# Fitting a nanobody to an enterobacterial DNA-binding protein

A patch of helix and loop crowded with charged and polar groups poses a chemical problem: a binder must displace the water around those groups and offer something worthwhile in return. Here the patch belongs to a DNA-binding protein from Enterobacterales, possibly a single domain of it, and the binder is a nanobody.

Target sequence: MAQGSTRSKVELFRKVFITHARQAGGSFVTVADRARIARHFLDYLKDNGIKLRQMDSLKVKYIEHYIAERKANNISHRTLQNEMSMLRAILAQAGKHKLADPDNARLSNRALGIADTSR

Starting nanobody: QVQLVESGGGLVQAGGSLRLSCAASGSIFKILFAGWYRQAPGKQREVVATSISEDDFVYADSVKGRFTISRDNDKNTVDLQMNNLKPEDTADYYCRALFQISPGDTKMYWGQGTQVTVSS

Predicted starting complex, target first:
């Protein structure tokens, strides 16, 4: 029986990232939402030519750019706060604790401009 | 009010060169992220090149070695030098940029597009 087709390192990374999204705990609904958010973020990276092959290649600026684009598309601060909470859970599951820190100097809700103080 | 203004498109023979320019009009501190994207008739918009930072650039495989993205932070411009153009490069080309307007205030804009036609 023939082996399945060989997958690129980028596609393997996508599967690993989504696996972290599923394994970061919570209810079935939370897990489903986190996986959806993970896919949306990965699709954003792909659409902008960013090809990740491993977790150490994920940079702060990719998340900053993602949030900035969603703000430009009029996604609410509350929705973006939820998305960041779920992305932080993925990052923590993947062992990227500095990126996952809600008080990260560049990735906090305040630093990203999605805190409720901007009314 | 900030606007992105694209220029440099036009008709060129295959093998030729064009330089696209994307300039921010209005008050900004600097360009944080910028990229060039293209859309050919009947196709989805695709990334051509991005300047993720001053030192971090990404290119589509189809343009590597022929196209060069550069930015000028003093002029707030992002240029795409396109060499050895092919008919397959024919498309509407769009600039997109993330600007820092003031400390803690960033905005992302699309340009209006500029047409590039490469004749055989």
């Amino acid at each position: 029986m023939a082996q399945g087709s060989t997958r690129s390192k980028v596609e393997l990374f996508r599967k690993v990232f989504i696996t972290h999204a599923r394994q970061a705990g919570g209810s079935f609904v939370t897990v489903a939402d986190r996986a959806r958010i993970a896919r949306h973020f990965l699709d954003y990276l792909k659409d902008n030519g960013i090809k990740l092959r491993q977790m150490d290649s994920l940079k702060v600026k990719y998340i900053e750019h993602y949030i900035a684009e969603r703000k430009a598309n009029n996604i609410s601060h509350r929705t973006l706060q939820n998305e960041m909470s779920m992305l932080r859970a993925i990052l923590a599951q993947a062992g990227k604790h500095k990126l996952a820190d809600p008080d990260n100097a560049r990735l906090s809700n305040r630093a990203l401009g999605i805190a409720d103080t901007s009314r | 009010q900030v606007q992105l203004v694209e220029s440099g498109g036009g008709l060129v023979q295959a093998g030729g060169s064009l330089r696209l320019s994307c300039a921010a009009s209005g008050s900004i501190f600097k360009i944080l992220f910028a990229g060039w994207y293209r859309q050919a008739p009947g196709k989805q918009r695709e990334v051509v090149a991005t300047s993720i930072s001053e030192d971090d650039f990404v290119y589509a495989d189809s343009v590597k070695g022929r196209f060069t993205i550069s930015r000028d932070n003093d002029k707030n411009t992002v240029d795409l030098q396109m060499n050895n153009l092919k008919p397959e490069d024919t498309a509407d080309y769009y600039c997109r940029a993330l600007f820092q307007i003031s400390p803690g205030d960033t905005k992302m804009y699309w340009g209006q597009g500029t047409q590039v036609t490469v004749s055989s």

All structures and binding outcomes here are computed predictions rather than experimental observations. Residues are numbered sequentially along each chain, without an antibody numbering scheme. Each round makes changes to the baseline, the best nanobody so far.

## Round 1

Is the variant with p.Ile52Leu and p.Ser53Thr predicted to bind more strongly or more weakly than the baseline? More weakly.

In CDR2, Ile52 rests against the target's Ile50, Lys61 and Tyr62, while Ser53 hydrogen-bonds to its Lys61. One change moves a branch and the other adds a methyl group, yet the variant cannot be placed reliably on the target. Shape may matter here, though neither change can be singled out.

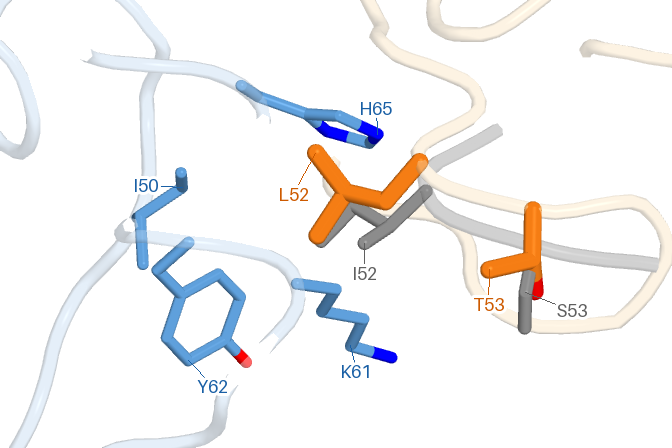
Close-up of p.Ile52Leu and p.Ser53Thr, with old side chains in gray, new ones in orange, and target Ile50, Lys61, Tyr62 and His65 in blue. Dashes in these pictures mark polar contacts in a single prediction; some don't hold up in repeat predictions, and the text doesn't count them.

## Round 2

Does p.Phe33Tyr leave predicted binding intact? No, it impairs it.

Phe33 in CDR1 lies against the target's His65. Tyrosine adds only a hydroxyl, but no dependable binding geometry emerges. That group may lack room or a hydrogen-bond partner.

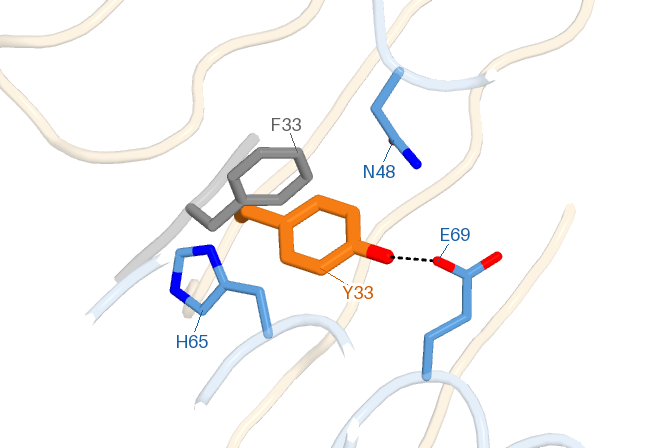
The p.Phe33Tyr change beside target Asn48, His65 and Glu69.

## Round 3

Do p.Ile52Arg and p.Leu98Val damage binding to the target? They do; predicted binding suffers.

Arginine brings positive charge to a position next to the target's Lys61, while valine shortens the CDR3 side chain touching target His65 and Ala68. Repulsion and lost packing are both plausible, but the modelled complex is too uncertain to separate them.

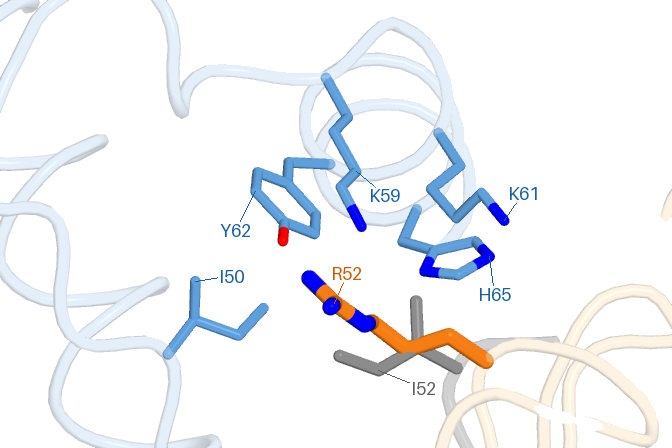
The p.Ile52Arg change, overlaid on the earlier design's pose, with target Ile50, Lys59, Lys61, Tyr62 and His65.

## Round 4

Would ordering p.Val58His be expected to give a better binder? Yes, a better one.

Val58 in CDR2 touches the target's loop at Gly49. Histidine keeps that contact, reaches target Ile50 and hydrogen-bonds to the Gly49 backbone, which valine's side chain cannot do. The binder's Thr50 also settles against target Asn48, and the backbone of its Tyr59 bonds to target Lys51. This fuller engagement of the loop probably explains the gain, and His58 joins the baseline.

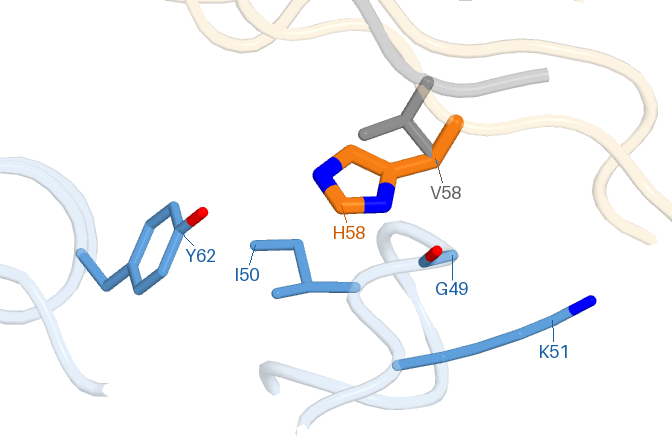
The p.Val58His change beside target Gly49, Ile50, Lys51 and Tyr62.

## Round 5

Is the pair p.Asp55Gly and p.Leu98Phe positive, negative or null for predicted affinity? Negative, most likely.

Glycine removes the salt bridge from Asp55 in CDR2 to the target's Lys61. Phenylalanine touches target Ala68 just as leucine does, gaining no partner for its extra bulk. The lost charge pair is the likelier cause, although it is not tested alone.

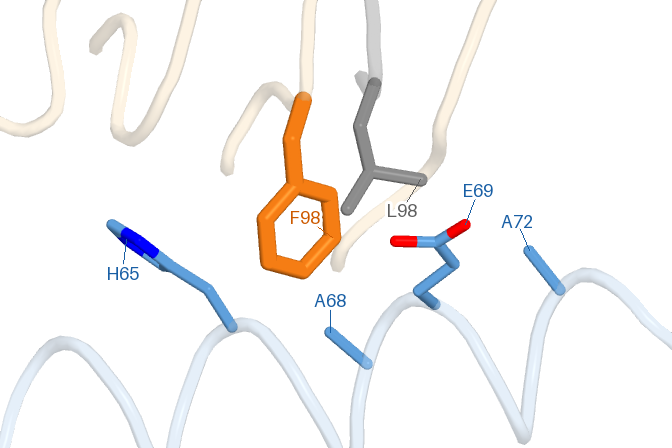
The p.Leu98Phe change beside target His65, Ala68, Glu69 and Ala72.

## Round 6

Is the p.Ile52Asn variant a stronger or weaker binder than the baseline? Much weaker, by prediction.

A short amide replaces the hydrocarbon nestled against target Ile50, Lys61 and Tyr62, and the nanobody no longer docks convincingly. Asparagine may give up that packing without reaching a polar partner in exchange.

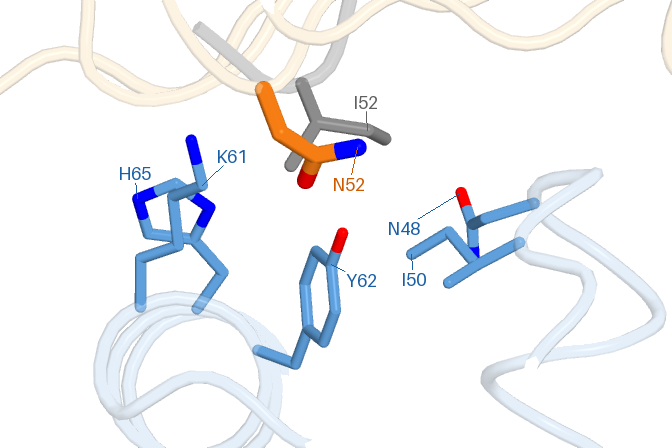
The p.Ile52Asn change amid target Asn48, Ile50, Lys61, Tyr62 and His65.

## Round 7

Do p.His58Thr and p.Gly104Glu leave binding intact? No, they are predicted to impair it.

Threonine removes the ring lying on target Gly49 and Ile50. Gly104 in CDR3 has no lasting target contact, but glutamate adds charge and restricts backbone freedom. With the variant's placement uncertain, either change could be responsible.

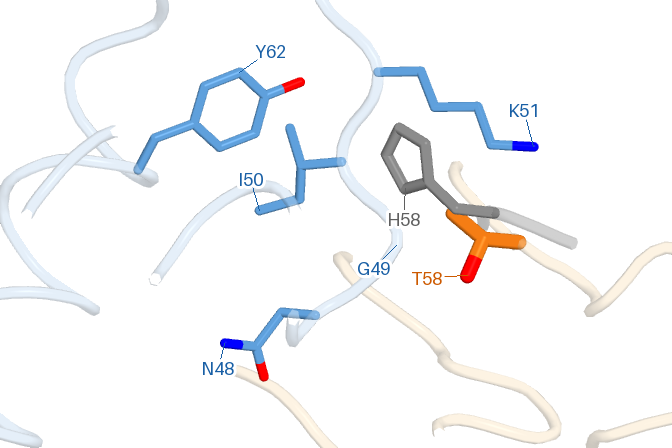
The p.His58Thr change beside target Asn48, Gly49, Ile50, Lys51 and Tyr62.

## Round 8

Do p.Ile31Leu and p.Thr106Phe damage binding? They don't; predicted binding improves greatly.

Thr106 in CDR3 only grazes the target's Ala68, Lys71 and Ala72, whereas phenylalanine packs against all three. Two alanine methyls and a lysine's hydrocarbon stem make a natural seat for a ring. Position 31 in CDR1 has no steady contact before or after, so the contacts point to Phe106, though the changes come together. Both are carried forward, despite the binder's Phe33 losing touch with target His65.

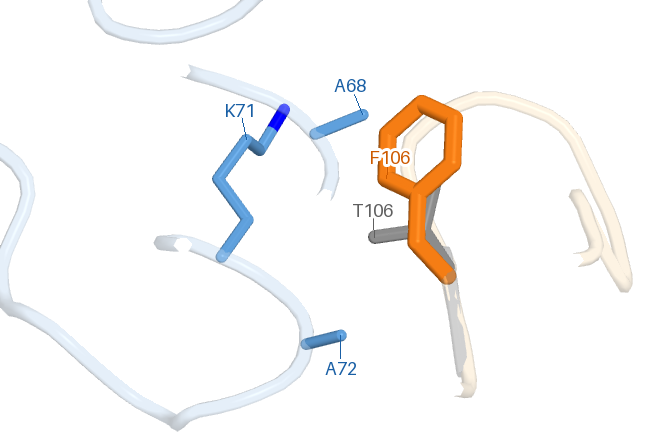
The p.Thr106Phe change beside target Ala68, Lys71 and Ala72.

## Round 9

Would ordering p.Asp56Tyr with p.Tyr59His give a better binder? No, a far worse one is predicted.

Asp56 in CDR2 forms salt bridges with target Lys59 and Lys61 and a hydrogen bond with target Tyr62. Neutral, bulky tyrosine cannot supply that charge. The binder's Tyr59 holds target Lys51 through its backbone, which histidine could in principle preserve. Losing the aspartate is therefore the main suspect, but there is no trustworthy complex to confirm it.

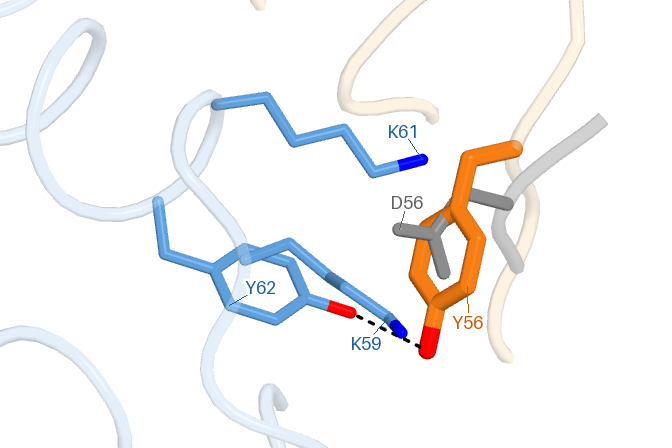
The p.Asp56Tyr change beside target Lys59, Lys61 and Tyr62.

## Round 10

Is p.Phe106Ala positive, negative or null for predicted affinity? Strongly negative, most likely.

Alanine merely brushes target Ala68 and leaves Lys71 and Ala72 uncovered. Contacts shift elsewhere, with the binder's Leu98 trading target Glu69 for His65, but evidently do not compensate. This single change isolates the ring's value and supports its role in round 8.

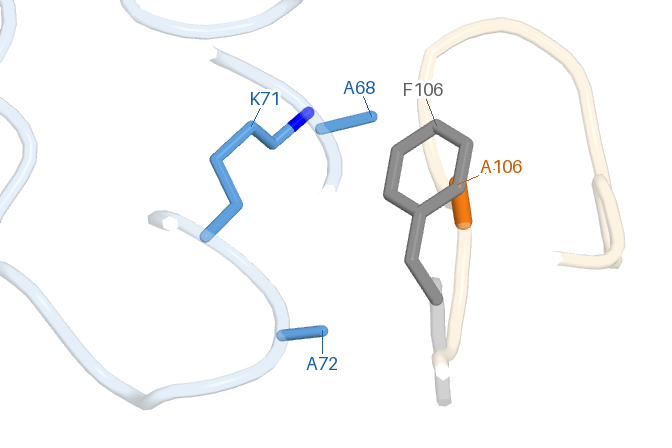
The p.Phe106Ala change beside target Ala68, Lys71 and Ala72.

## Round 11

Is the variant with p.Ile52Gln and p.His58Ser predicted to be stronger or weaker? Neither; it is about on par with the baseline.

Glutamine keeps the packing on target Ile50 and Tyr62 and adds a hydrogen bond to target His65, perhaps because it reaches farther than asparagine. Serine retains the bond to the target's Gly49 backbone but loses the ring's packing. Gains and losses may cancel, and the baseline stays.

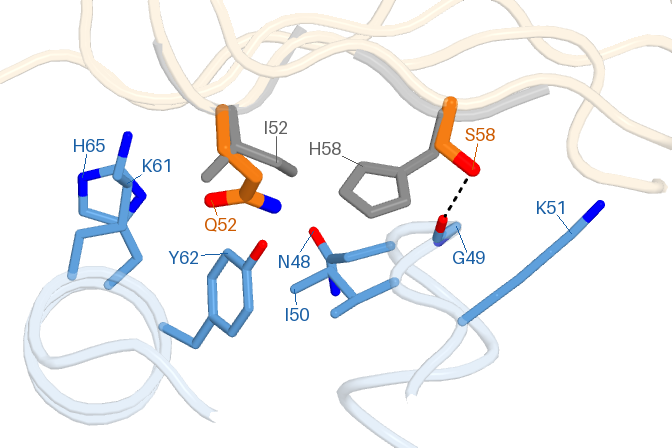
The p.Ile52Gln and p.His58Ser changes with target Asn48, Gly49, Ile50, Lys51, Lys61, Tyr62 and His65.

## Round 12

Do p.Leu32Tyr and p.Phe33Ser leave predicted binding intact? Yes, and they improve it.

In CDR1, Leu32 hardly reaches target His65 and Ala68, while Tyr32 packs against both. Ser33 exchanges phenylalanine's contact with target Asn48 for packing and a hydrogen bond at His65. The binder's Ile52 gains target Asn48 and His65, and its Gly104 backbone bonds to target Lys71.

Moving the ring along by one position seems to suit this helix, even though the binder's Asp56 loses its bridge to target Lys59 and His58 loses its hydrogen bond. Both changes enter the baseline, with the credit shared.

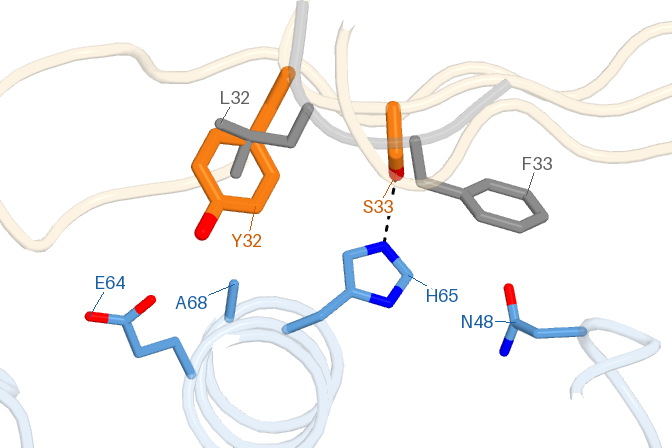
The p.Leu32Tyr and p.Phe33Ser changes beside target Asn48, Glu64, His65 and Ala68.

## Round 13

Does p.Arg96Asn damage binding? It doesn't; predicted binding is about the same.

Arg96 in CDR3 hydrogen-bonds to target Asn48 and pairs with target Glu69. Asparagine keeps neither contact, and the bridge from binder Asp55 to target Lys61 also disappears. The contacts do not explain why this costs so little. Arg96 stays in the baseline.

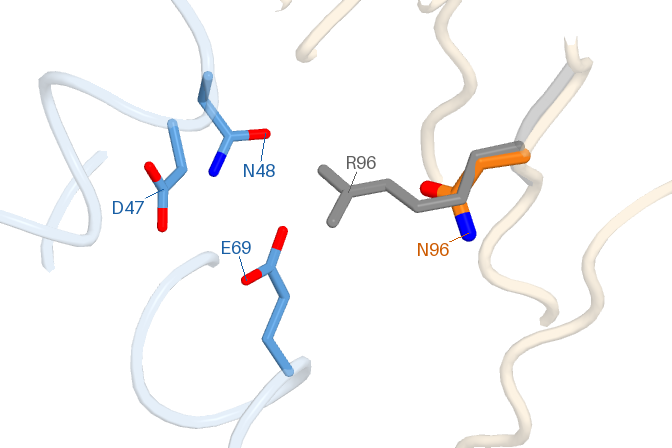
The p.Arg96Asn change near target Asp47, Asn48 and Glu69.

## Round 14

Would ordering p.Leu98Tyr with p.Phe106His be expected to give a better binder? No, a worse one.

Tyr98 keeps leucine's contact with target Glu69 but swaps Ala68 for Ala72. The smaller, more polar His106 touches only target Ala68, giving up Lys71 and Ala72. The binder's Met108 also leaves target Glu69, and its Asp55 loses target Lys61. Poorer coverage of the helix is a plausible cause, consistent with round 10.

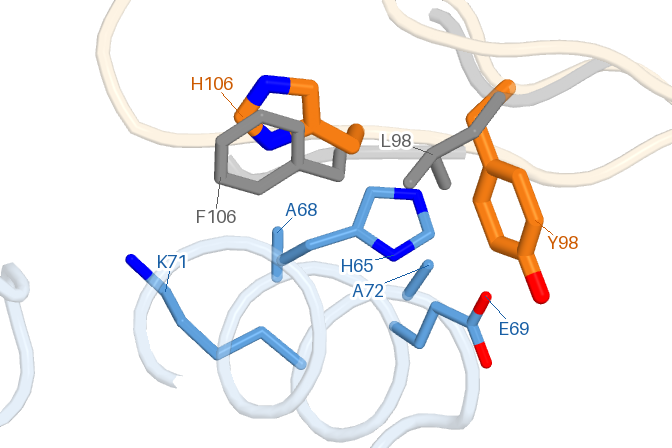
The p.Leu98Tyr and p.Phe106His changes beside target His65, Ala68, Glu69, Lys71 and Ala72.

## Round 15

Is the pair p.Leu98Arg and p.Gly104Ala positive, negative or null for predicted affinity? Strongly negative, most likely.

Arg98 lies on target Ala68 and Ala72 and forms no salt bridge with nearby Glu69. Ala104 loses glycine's backbone bond to target Lys71. The binder's Tyr32 also comes off target His65 and Ala68, and its Asp55 off Lys61, suggesting that one or both changes disturb the wider fit.

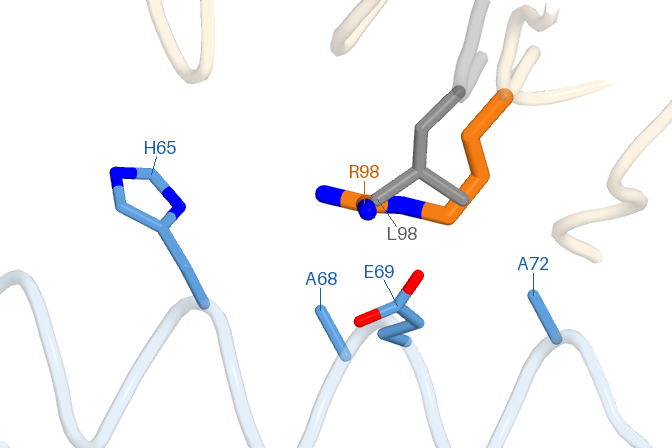
The p.Leu98Arg change beside target His65, Ala68, Glu69 and Ala72.

## Round 16

Is the variant with p.Asp55Leu and p.Asp56Arg a stronger or weaker binder? Far weaker, by prediction.

Both aspartates pair with the target's Lys61, and Asp56 also hydrogen-bonds to its Tyr62. The changes remove one negative charge and reverse the other, and no credible docked arrangement results. Lost attraction and new repulsion are the probable reasons.

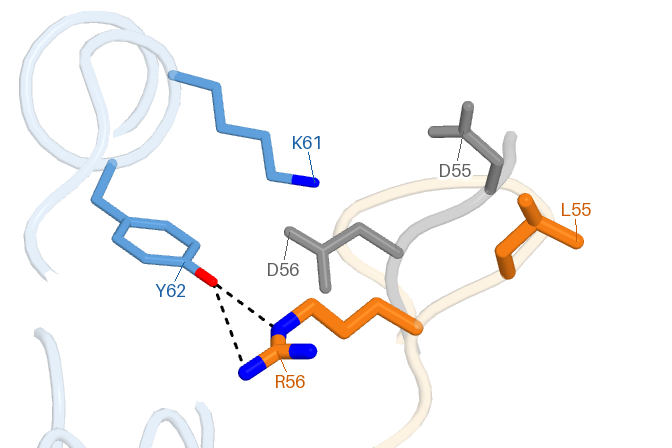
The p.Asp56Arg and p.Asp55Leu changes beside target Lys61 and Tyr62.

## What this target wants

The best design is the round 12 baseline, carrying p.Ile31Leu, p.Leu32Tyr, p.Phe33Ser, p.Val58His and p.Thr106Phe. It has a confidently modelled interface and is predicted to bind far better than the starting nanobody.

Final nanobody: QVQLVESGGGLVQAGGSLRLSCAASGSIFKLYSAGWYRQAPGKQREVVATSISEDDFHYADSVKGRFTISRDNDKNTVDLQMNNLKPEDTADYYCRALFQISPGDFKMYWGQGTQVTVSS

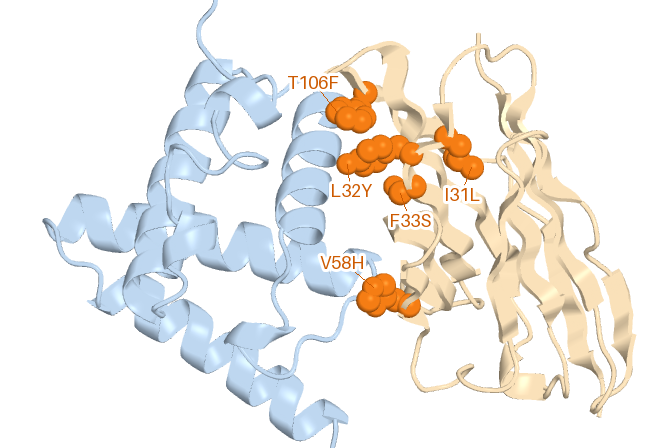
The whole final complex, with the target in pale blue, the binder in pale orange and side chains that differ from the start as orange spheres.

Along the target's helix, the predictions favor a large nonpolar ring at binder position 106, covering Ala68, Lys71 and Ala72, and the Tyr32 and Ser33 pair against His65. They also favor keeping the binder's Leu98 and Gly104, although these are only ever changed alongside other positions. Arg96 appears replaceable despite its salt bridge.

Near the target's Lys61, they favor negative charge from binder Asp55 and Asp56. Against its Ile50 and Tyr62, position 52 needs a side chain that preserves packing, as isoleucine does. On its Gly49 loop, histidine at 58 is preferred to valine. Glutamine at 52 and serine at 58 are tolerated together.

The predictions count against asparagine at binder position 52, tyrosine at 33, shrinking the ring at 106, and combinations that strip the CDR2 aspartates or put arginine at 52, 56 or 98.